User: The target is DNA ligase from Bacillales, possibly just one domain of it.

Target sequence: MGEKSVENLLQAIEDSKQNSLERLLFGLGIRYVGSKAAKTLASHFVTIDQLQQASFDDLVAIDEIGNKIADSVVKFFEEDKAERLISELQQLGLNMTYKGPKVTETVDDSPFSGKTVVLTGKLSIFTRQEAKQRIEALGGNVTGSVSKKTDLLIAGEEAGSKLDKAKKFEVEIWDESKFQEILEGETE

Starting minibinder: QDFEEYFEDLEDRLEEVMEEEGDEDEYIERILEVFFRSYNKVFERATIRARIKLTRLMLEFQDYLDEDDDLDPEEFAEIALTYYKLMIEVAQ

Here is the predicted structure of the unmutated complex.
Amino acid sequence: MGEKSVENLLQAIEDSKQNSLERLLFGLGIRYVGSKAAKTLASHFVTIDQLQQASFDDLVAIDEIGNKIADSVVKFFEEDKAERLISELQQLGLNMTYKGPKVTETVDDSPFSGKTVVLTGKLSIFTRQEAKQRIEALGGNVTGSVSKKTDLLIAGEEAGSKLDKAKKFEVEIWDESKFQEILEGETE
Amino acid sequence: QDFEEYFEDLEDRLEEVMEEEGDEDEYIERILEVFFRSYNKVFERATIRARIKLTRLMLEFQDYLDEDDDLDPEEFAEIALTYYKLMIEVAQ
């Protein structure tokens, strides 16, 4: 754990109630609904109530959602246990709404639009969550791993092996100062 | 309860992932996938009360990973095992 682990844990407990819907879906343990599927579903349906109401056909109509995932989602929400679990989580104050860019929102001229972005190292100007939210609001897709499909790496201080991978795959690399400059250009 | 068996099973599966050849960037995704499948097994057998705690712990795990994202695969596997142990304990 890093040197701010205790403070980060206390803040994470408070922040967990404000997490976006895809985080909740991943934590609900729906079979076959991992991180990518959870984000796809959350961005399309926006709220857990809308997802609960989705039919099998509604689900498979979504690109990237196959029969296995759609069947699993429908079966999960058919059980009384799921309704009770969600109700109790709502009473505890957990957020049930997607907070990122919706499928119907496009940002075609954004420098992040359609791009897969990785954040690494220590950011000093932005928190990682703030940086992620801003990139996603501008149409970017933030991932945790550098791959051949990664379009951009934003490297803070003490960047590690992800920087080496970005160089290996010839991924464009920005420091945090460049990131801030680009974001300021978009708000004007 | 047979929770030692669950933990040992995840340890074994993560060992298999680490012994496979492949790019380092693929290991993180494989570890998360294996962890998620193991989490599903605990979640599916848990009571509603335990599922509430498991869901919150999984949210915390995701927040932790966002804050400390420069983990190599061995470090990531160790963190996943640490959280899985807590999840098993919560599910008891």
């Amino acid at each position: 754990m890093g040197e701010k682990s205790v403070e980060n844990l206390l803040q994470a407990i408070e922040d967990s109630k404000q997490n976006s819907l895809e985080r909740l879906l991943f934590g609900l343990g729906i079979r076959y609904v991992g991180s990518k599927a959870a984000k796809t579903l959350a961005s399309h349906f926006v709220t857990i109530d809308q997802l609960q109401q989705a039919s099998f056909d509604d689900l498979v109509a979504i690109d990237e959602i196959g029969n296995k995932i759609a069947d699993s989602v429908v079966k999960f929400f058919e059980e009384d246990k799921a309704e009770r679990l969600i109700s109790e989580l709502q009473q505890l104050g957990l957020n049930m709404t997607y907070k990122g860019p919706k499928v119907t929102e496009t940002v075609d001229d954004s420098p992040f639009s359609g791009k897969t972005v990785v954040l690494t190292g220590k950011l000093s100007i932005f928190t990682r969550q703030e940086a992620k939210q801003r990139i996603e609001a501008l149409g970017g897709n933030v991932t945790g791993s550098v791959s051949k499909k990664t379009d951009l790496l934003i490297a803070g201080e003490e960047a590690g092996s992800k920087l080496d991978k970005a160089k290996k795959f010839e991924v464009e690399i920005w420091d945090e100062s460049k990131f801030q400059e680009i974001l300021e250009g978009e708000t004007e | 309860q047979d929770f030692e068996e669950y933990f040992e099973d995840l340890e074994d599966r993560l060992e298999e992932v680490m012994e496979e050849e492949g790019d380092e960037d693929e290991y993180i995704e494989r570890i998360l996938e294996v962890f998620f499948r193991s989490y599903n097994k605990v979640f599916e057998r848990a009571t509603i009360r335990a599922r509430i705690k498991l869901t919150r712990l999984m949210l915390e795990f995701q927040d932790y990973l966002d804050e400390d994202d420069d983990l190599d695969p061995e470090e990531f596997a160790e963190i996943a095992l640490t959280y899985y142990k807590l999840m098993i304990e919560v599910a008891q």

Every structure and outcome here is a computed prediction, with no assay behind it.

Would F36→L/Q62→N change how the binder holds the target?

Reply: Yes, it is predicted to bind far more weakly. Binder F36 lies against target F26, G29, V33 and G34, while Q62 hydrogen-bonds to the target's R23 backbone. The candidate has no reliable pose, so its contacts cannot show whether the lost ring or the shorter amide matters more.

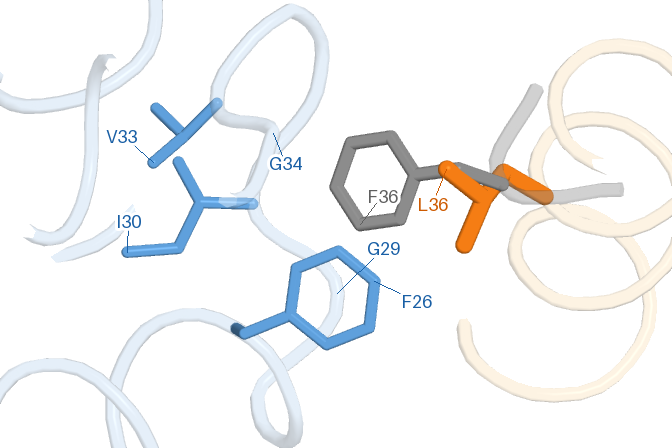
F36→L beside target F26, G29, V33 and G34, with the old side chain gray, the new one orange and target residues blue. In every panel, a dashed line is a polar contact in that particular model; the discussion ignores those that don't recur across predictions.

User: Verdict on F36→H/E67→R?

Reply: Beneficial in the prediction, so this becomes the template, the design that further replacements build on. Histidine keeps a flat ring against target F26 and adds a hydrogen bond to its backbone. In a binder loop, E67 only grazes target R128, whereas R67 rests on Q11. Either replacement could supply the gain.

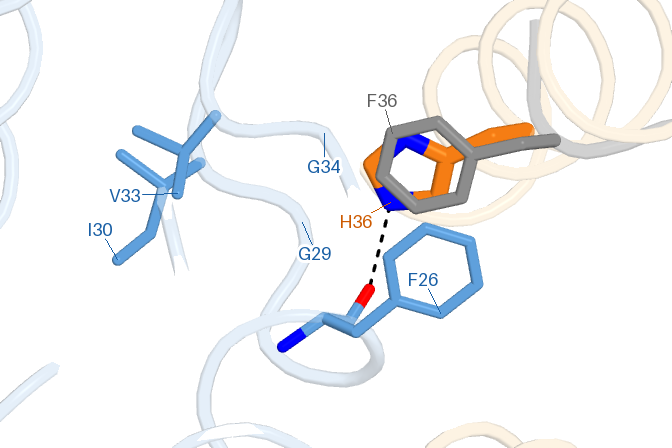
F36→H with target F26, G29, V33 and G34.

User: Tell me whether L59→F/R67→E gains or loses affinity.

Reply: It loses a great deal of predicted affinity. Binder L59, in helix 3, sits among target N19, R23, L24 and L94. Phenylalanine trades N19 for S16 and may be too bulky there. However, E67 also gives up target Q11, and binder E44 loses its salt bridge to target R31.

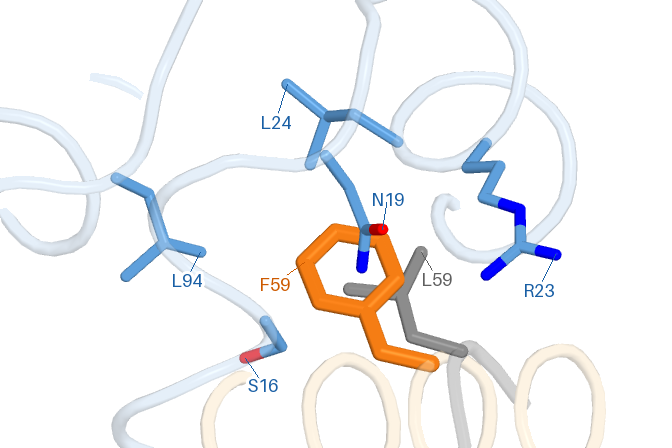
L59→F among target S16, N19, R23, L24 and L94.

User: Would L32→R/E78→K bind any differently from the template?

Reply: Yes, more weakly, the prediction says. Binder position 32 touches target F26 as either residue, and position 78 has no lasting contact either way. A charged side chain may suit that aromatic neighbor less than leucine does, but the contacts don't settle it.

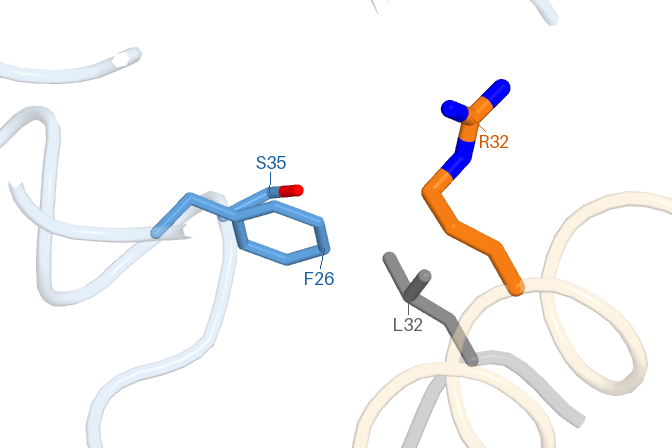
L32→R near target F26 and S35.

User: Verdict on M58→R/Y64→K?

Reply: Strongly detrimental, as modelled. Binder M58 covers target F26 and G27, and Y64 touches target N8. No dependable pose emerges for the candidate. Burying a charge against F26 is a plausible cost, though the lost tyrosine may contribute.

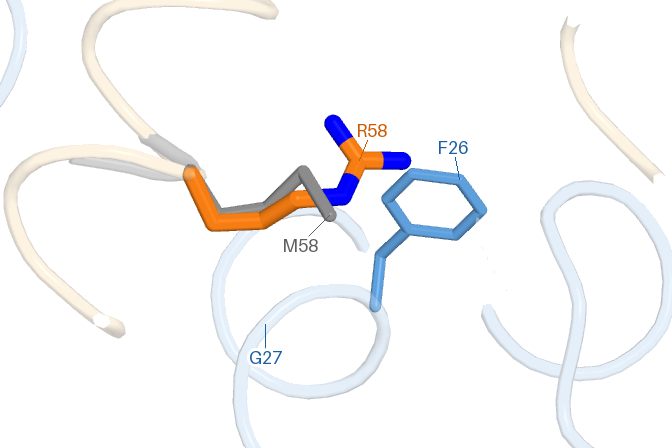
M58→R by target F26 and G27, with the candidate laid onto the earlier design's pose.

User: Does Y64→I/R67→W gain or lose affinity?

Reply: It loses predicted affinity. Isoleucine at binder position 64 drops the tyrosine's contact with target N8, and tryptophan at 67 lies on A12 in place of Q11. Binder D25 gains a salt bridge to target K165, apparently too little to compensate.

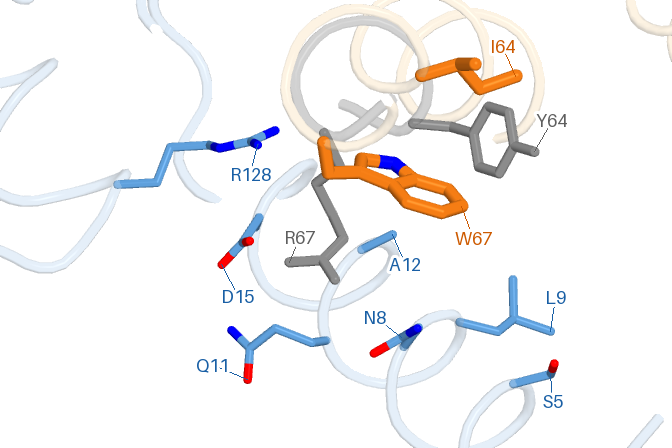
R67→W and Y64→I near target N8, Q11, A12 and R128.

User: Would L59→E/D66→Y make a difference to binding?

Reply: Yes, predicted binding is much weaker. Binder E59 hydrogen-bonds to target N19 and the L24 backbone but leaves L94. Y66 merely leans on target R23, where aspartate forms a salt bridge, and the pose shifts. The new hydrogen bonds probably cannot repay the lost nonpolar contact and charge pairing.

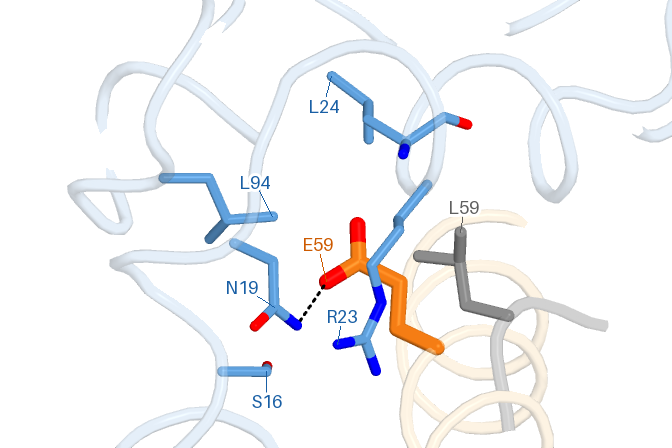
L59→E among target N19, R23, L24 and L94.

User: Verdict on H36→I/T55→I?

Reply: Highly detrimental in the model, which finds no convincing pose. In the template, binder H36 and T55 hydrogen-bond to the backbone of target F26 and G27, respectively. An isoleucine side chain cannot make such bonds, which may explain the drop.

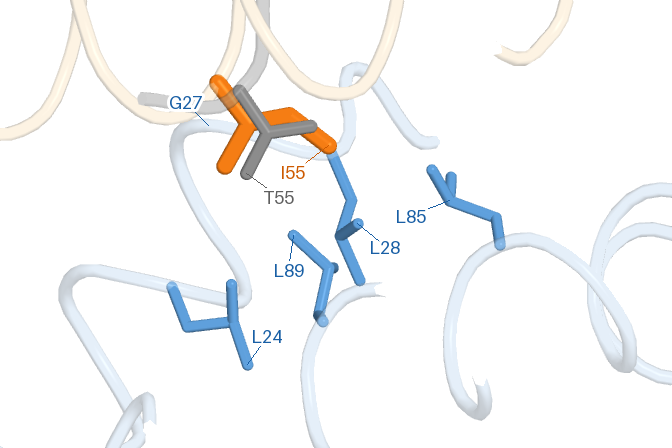
T55→I near target G27, L28, L85 and L89.

User: Tell me whether F43→H/E44→Y gains or loses affinity.

Reply: Neither; predicted affinity is about unchanged, and the template stays. At binder position 43, histidine gives up target L85 but hydrogen-bonds to the backbone of G27 and L28. Y44 loses the glutamate's salt bridge to target R31. These effects may cancel, or each may be small.

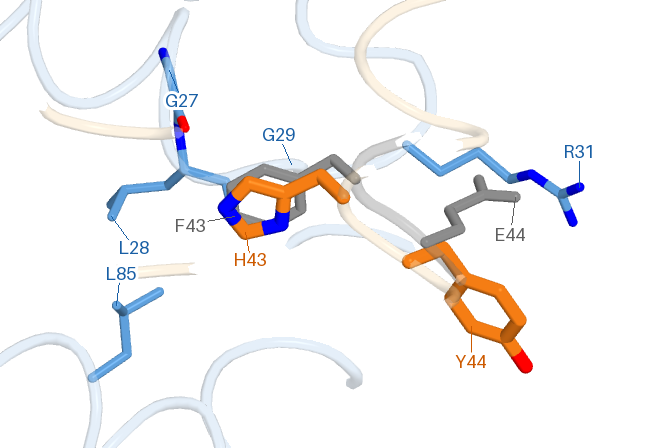
F43→H and E44→Y by target G27, L28, R31 and L85.

User: Would N40→R/I52→R alter binding?

Reply: Yes, it is expected to be far weaker. Binder R40 keeps the asparagine's contact with target G29 but brings positive charge close to target R31, whose salt bridge with binder E44 disappears. R52 pairs with target E88 while losing isoleucine's contact with L85. Repulsion from R31 is a reasonable suspect.

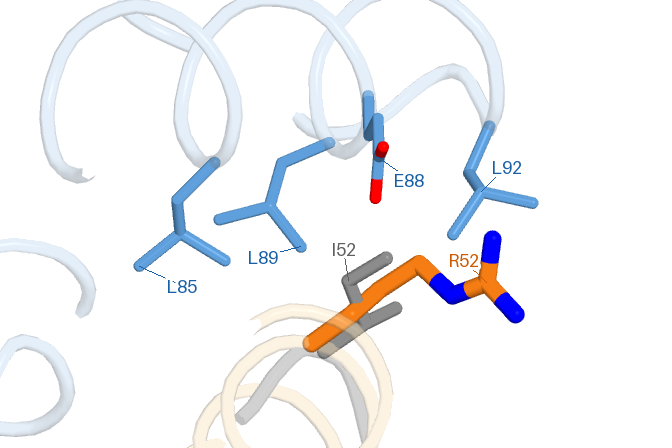
I52→R among target L85, E88, L89 and L92.

User: Verdict on R56→L/E60→I?

Reply: Beneficial by prediction, and both enter the template. In binder helix 3, R56 hardly reaches target L92, whereas leucine settles on L94. E60 lies against target A12 and I13, and isoleucine keeps I13. Nonpolar side chains probably suit this greasy patch better than charges, although their separate shares are unknown.

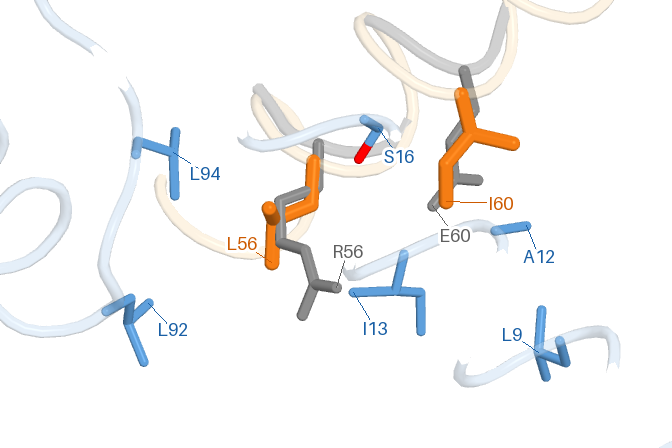
E60→I and R56→L facing target A12, I13, L92 and L94.

User: Does F43→M/Q62→M gain or lose affinity?

Reply: Neither, as computed, so the template stands. Binder M43 keeps target L28 and G29 but not L85. M62 still lies along target R23 and F26, without glutamine's hydrogen bond to the R23 backbone. That bond therefore looks dispensable when a long side chain fills the space.

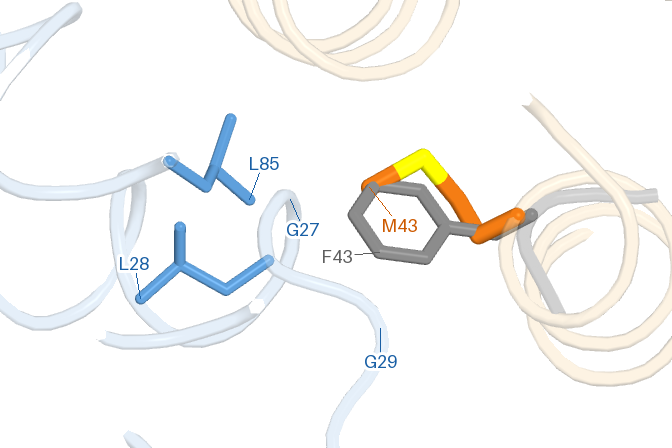
F43→M beside target L28, G29 and L85.

User: Would L32→V/D63→L bind any differently?

Reply: No, essentially no differently in the prediction, and neither is kept. Binder V32 still touches target F26, so a smaller nonpolar residue seems adequate. L63 exchanges aspartate's hydrogen bond with target N19 for contact with A12 and D15, perhaps an even trade.

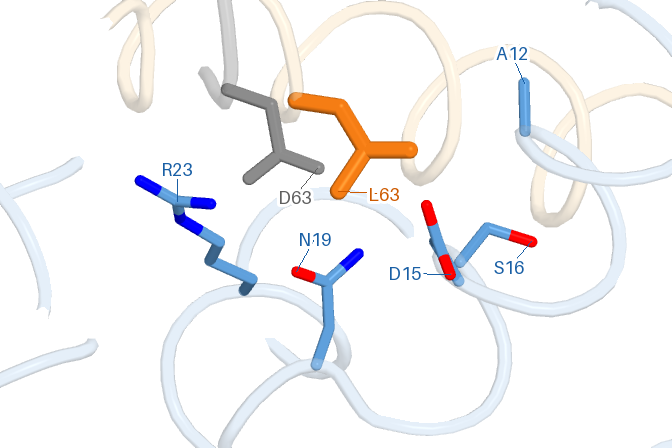
D63→L near target A12, D15, S16 and N19.

User: Verdict on I52→R/L56→F?

Reply: Neutral in the model, leaving the template as it is. Binder R52 again pairs with target E88, and F56 extends beyond L94 to I13, K17, L89 and L92, while binder T55 loses its hydrogen bond to target G27. Arginine is thus tolerable at 52 here. That points toward N40→R in the earlier loss, unless F56 is masking a cost.

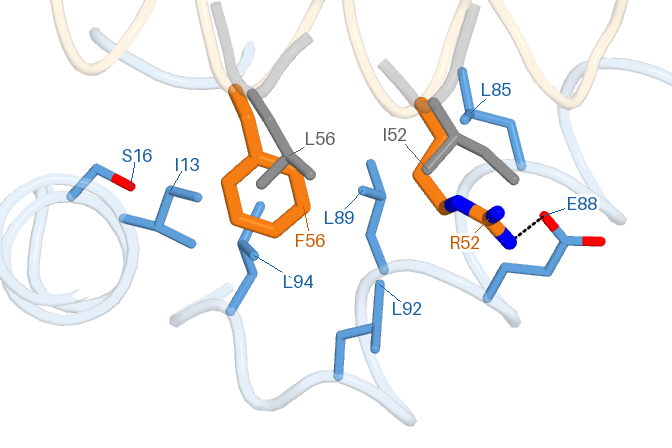
L56→F and I52→R among target I13, E88, L89, L92 and L94.

User: Tell me whether D25→Q/N40→V gains or loses affinity.

Reply: It gains predicted affinity and becomes the template. In binder helix 2, position 25 moves from target S147 to T143, and V40 touches target R31 as well as G29, without arginine's like charge. Nearby, binder H36 gains contact with target V33 and G34, including a hydrogen bond to the V33 backbone. The helix may seat better on this loop, but neither replacement can be credited alone.

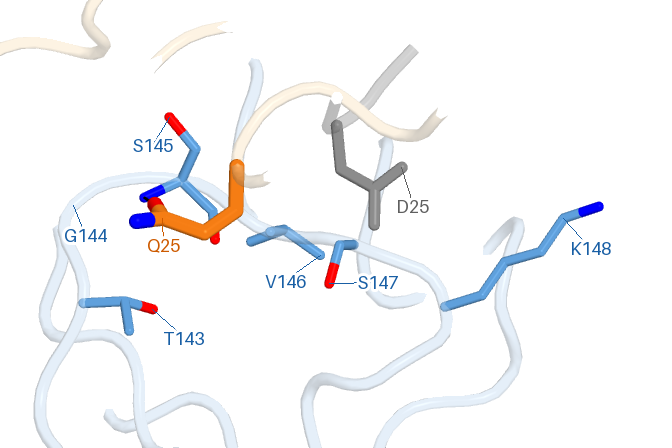
D25→Q beside target T143, S145 and S147.

User: Would H36→I/D66→Y change binding?

Reply: Yes, it is predicted to be much weaker. Binder I36 retains only target F26, losing V33, G34 and histidine's hydrogen bonds to the backbone. Y66 again forfeits the salt bridge with target R23. Each replacement also appears in an earlier large loss, so both are suspect.

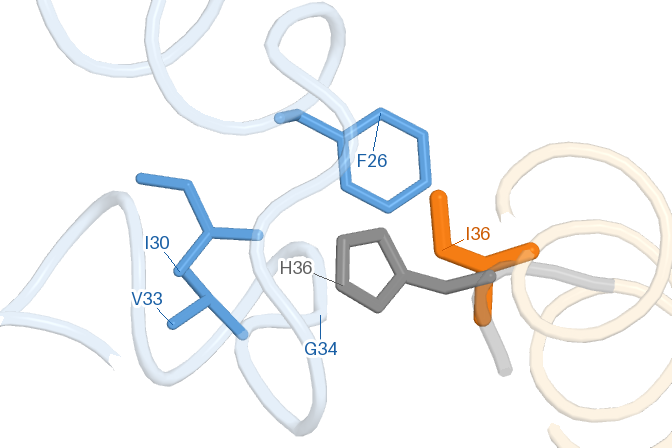
H36→I with target F26, V33 and G34.

User: Verdict on I48→V/I60→M?

Reply: Neutral, as predicted, and neither is adopted. Binder V48 keeps isoleucine's contacts with target K81 and R84 and adds L85, while M60 stays on target I13. Both sites seem to accept a similar nonpolar side chain.

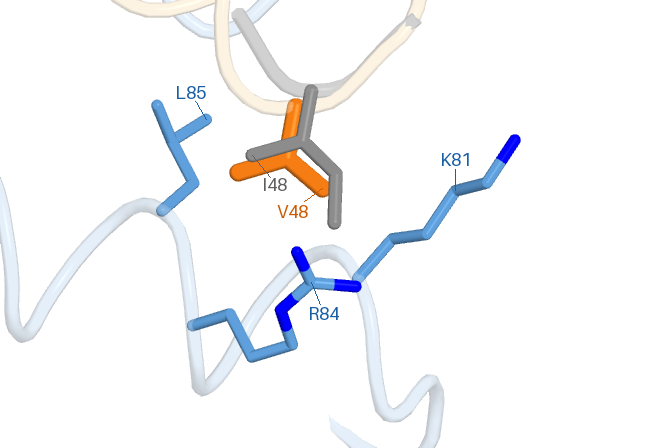
I48→V against target K81, R84 and L85.

User: Which design is best overall?

Reply: The template carrying D25→Q/F36→H/N40→V/R56→L/E60→I/E67→R. It is predicted to bind far better than the starting design, with a confidently modelled interface.

Final sequence: QDFEEYFEDLEDRLEEVMEEEGDEQEYIERILEVFHRSYVKVFERATIRARIKLTLLMLIFQDYLDRDDDLDPEEFAEIALTYYKLMIEVAQ

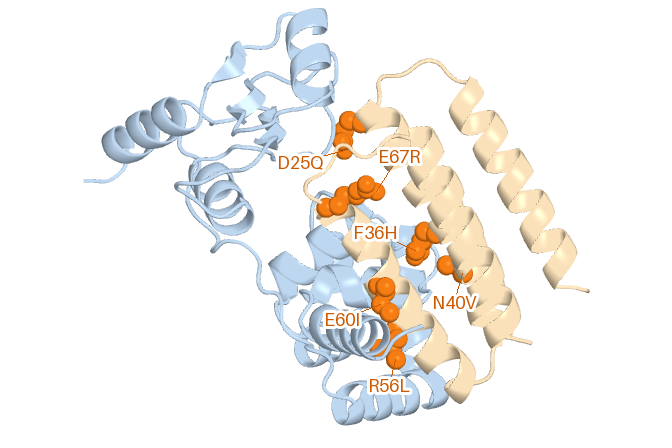
The final complex, with the target pale blue, the binder pale orange and side chains that differ from the start as orange spheres.

User: What does this target want from a binder?

Reply: The predictions favor binder helices 2 and 3 enclosing the target stretch from R23 to G34, though paired replacements make each single-position preference an inference.

In helix 2, they favor a flat ring at 36, best of all histidine, which can hydrogen-bond to the target's exposed backbone. Position 32 suits leucine or valine against target F26, and 40 suits a small uncharged residue beside target R31. Glutamine at 25 accompanies a gain.

In helix 3, they favor threonine at 55 for the target's G27 backbone, methionine at 58 over F26, leucine at 59, and aspartate at 66 to pair with R23. Nonpolar residues at 56 and 60 match target L94 and I13. Tyrosine at 64 and arginine at 67 seem worth keeping, although R67 has no clear contact in the final model. Positions 43, 44, 48 and 63 appear tolerant, as does 62 if it stays long.

The predictions argue against leucine or isoleucine at 36, arginine at 32, 40 or 58, isoleucine at 55, phenylalanine or glutamate at 59, and tyrosine at 66.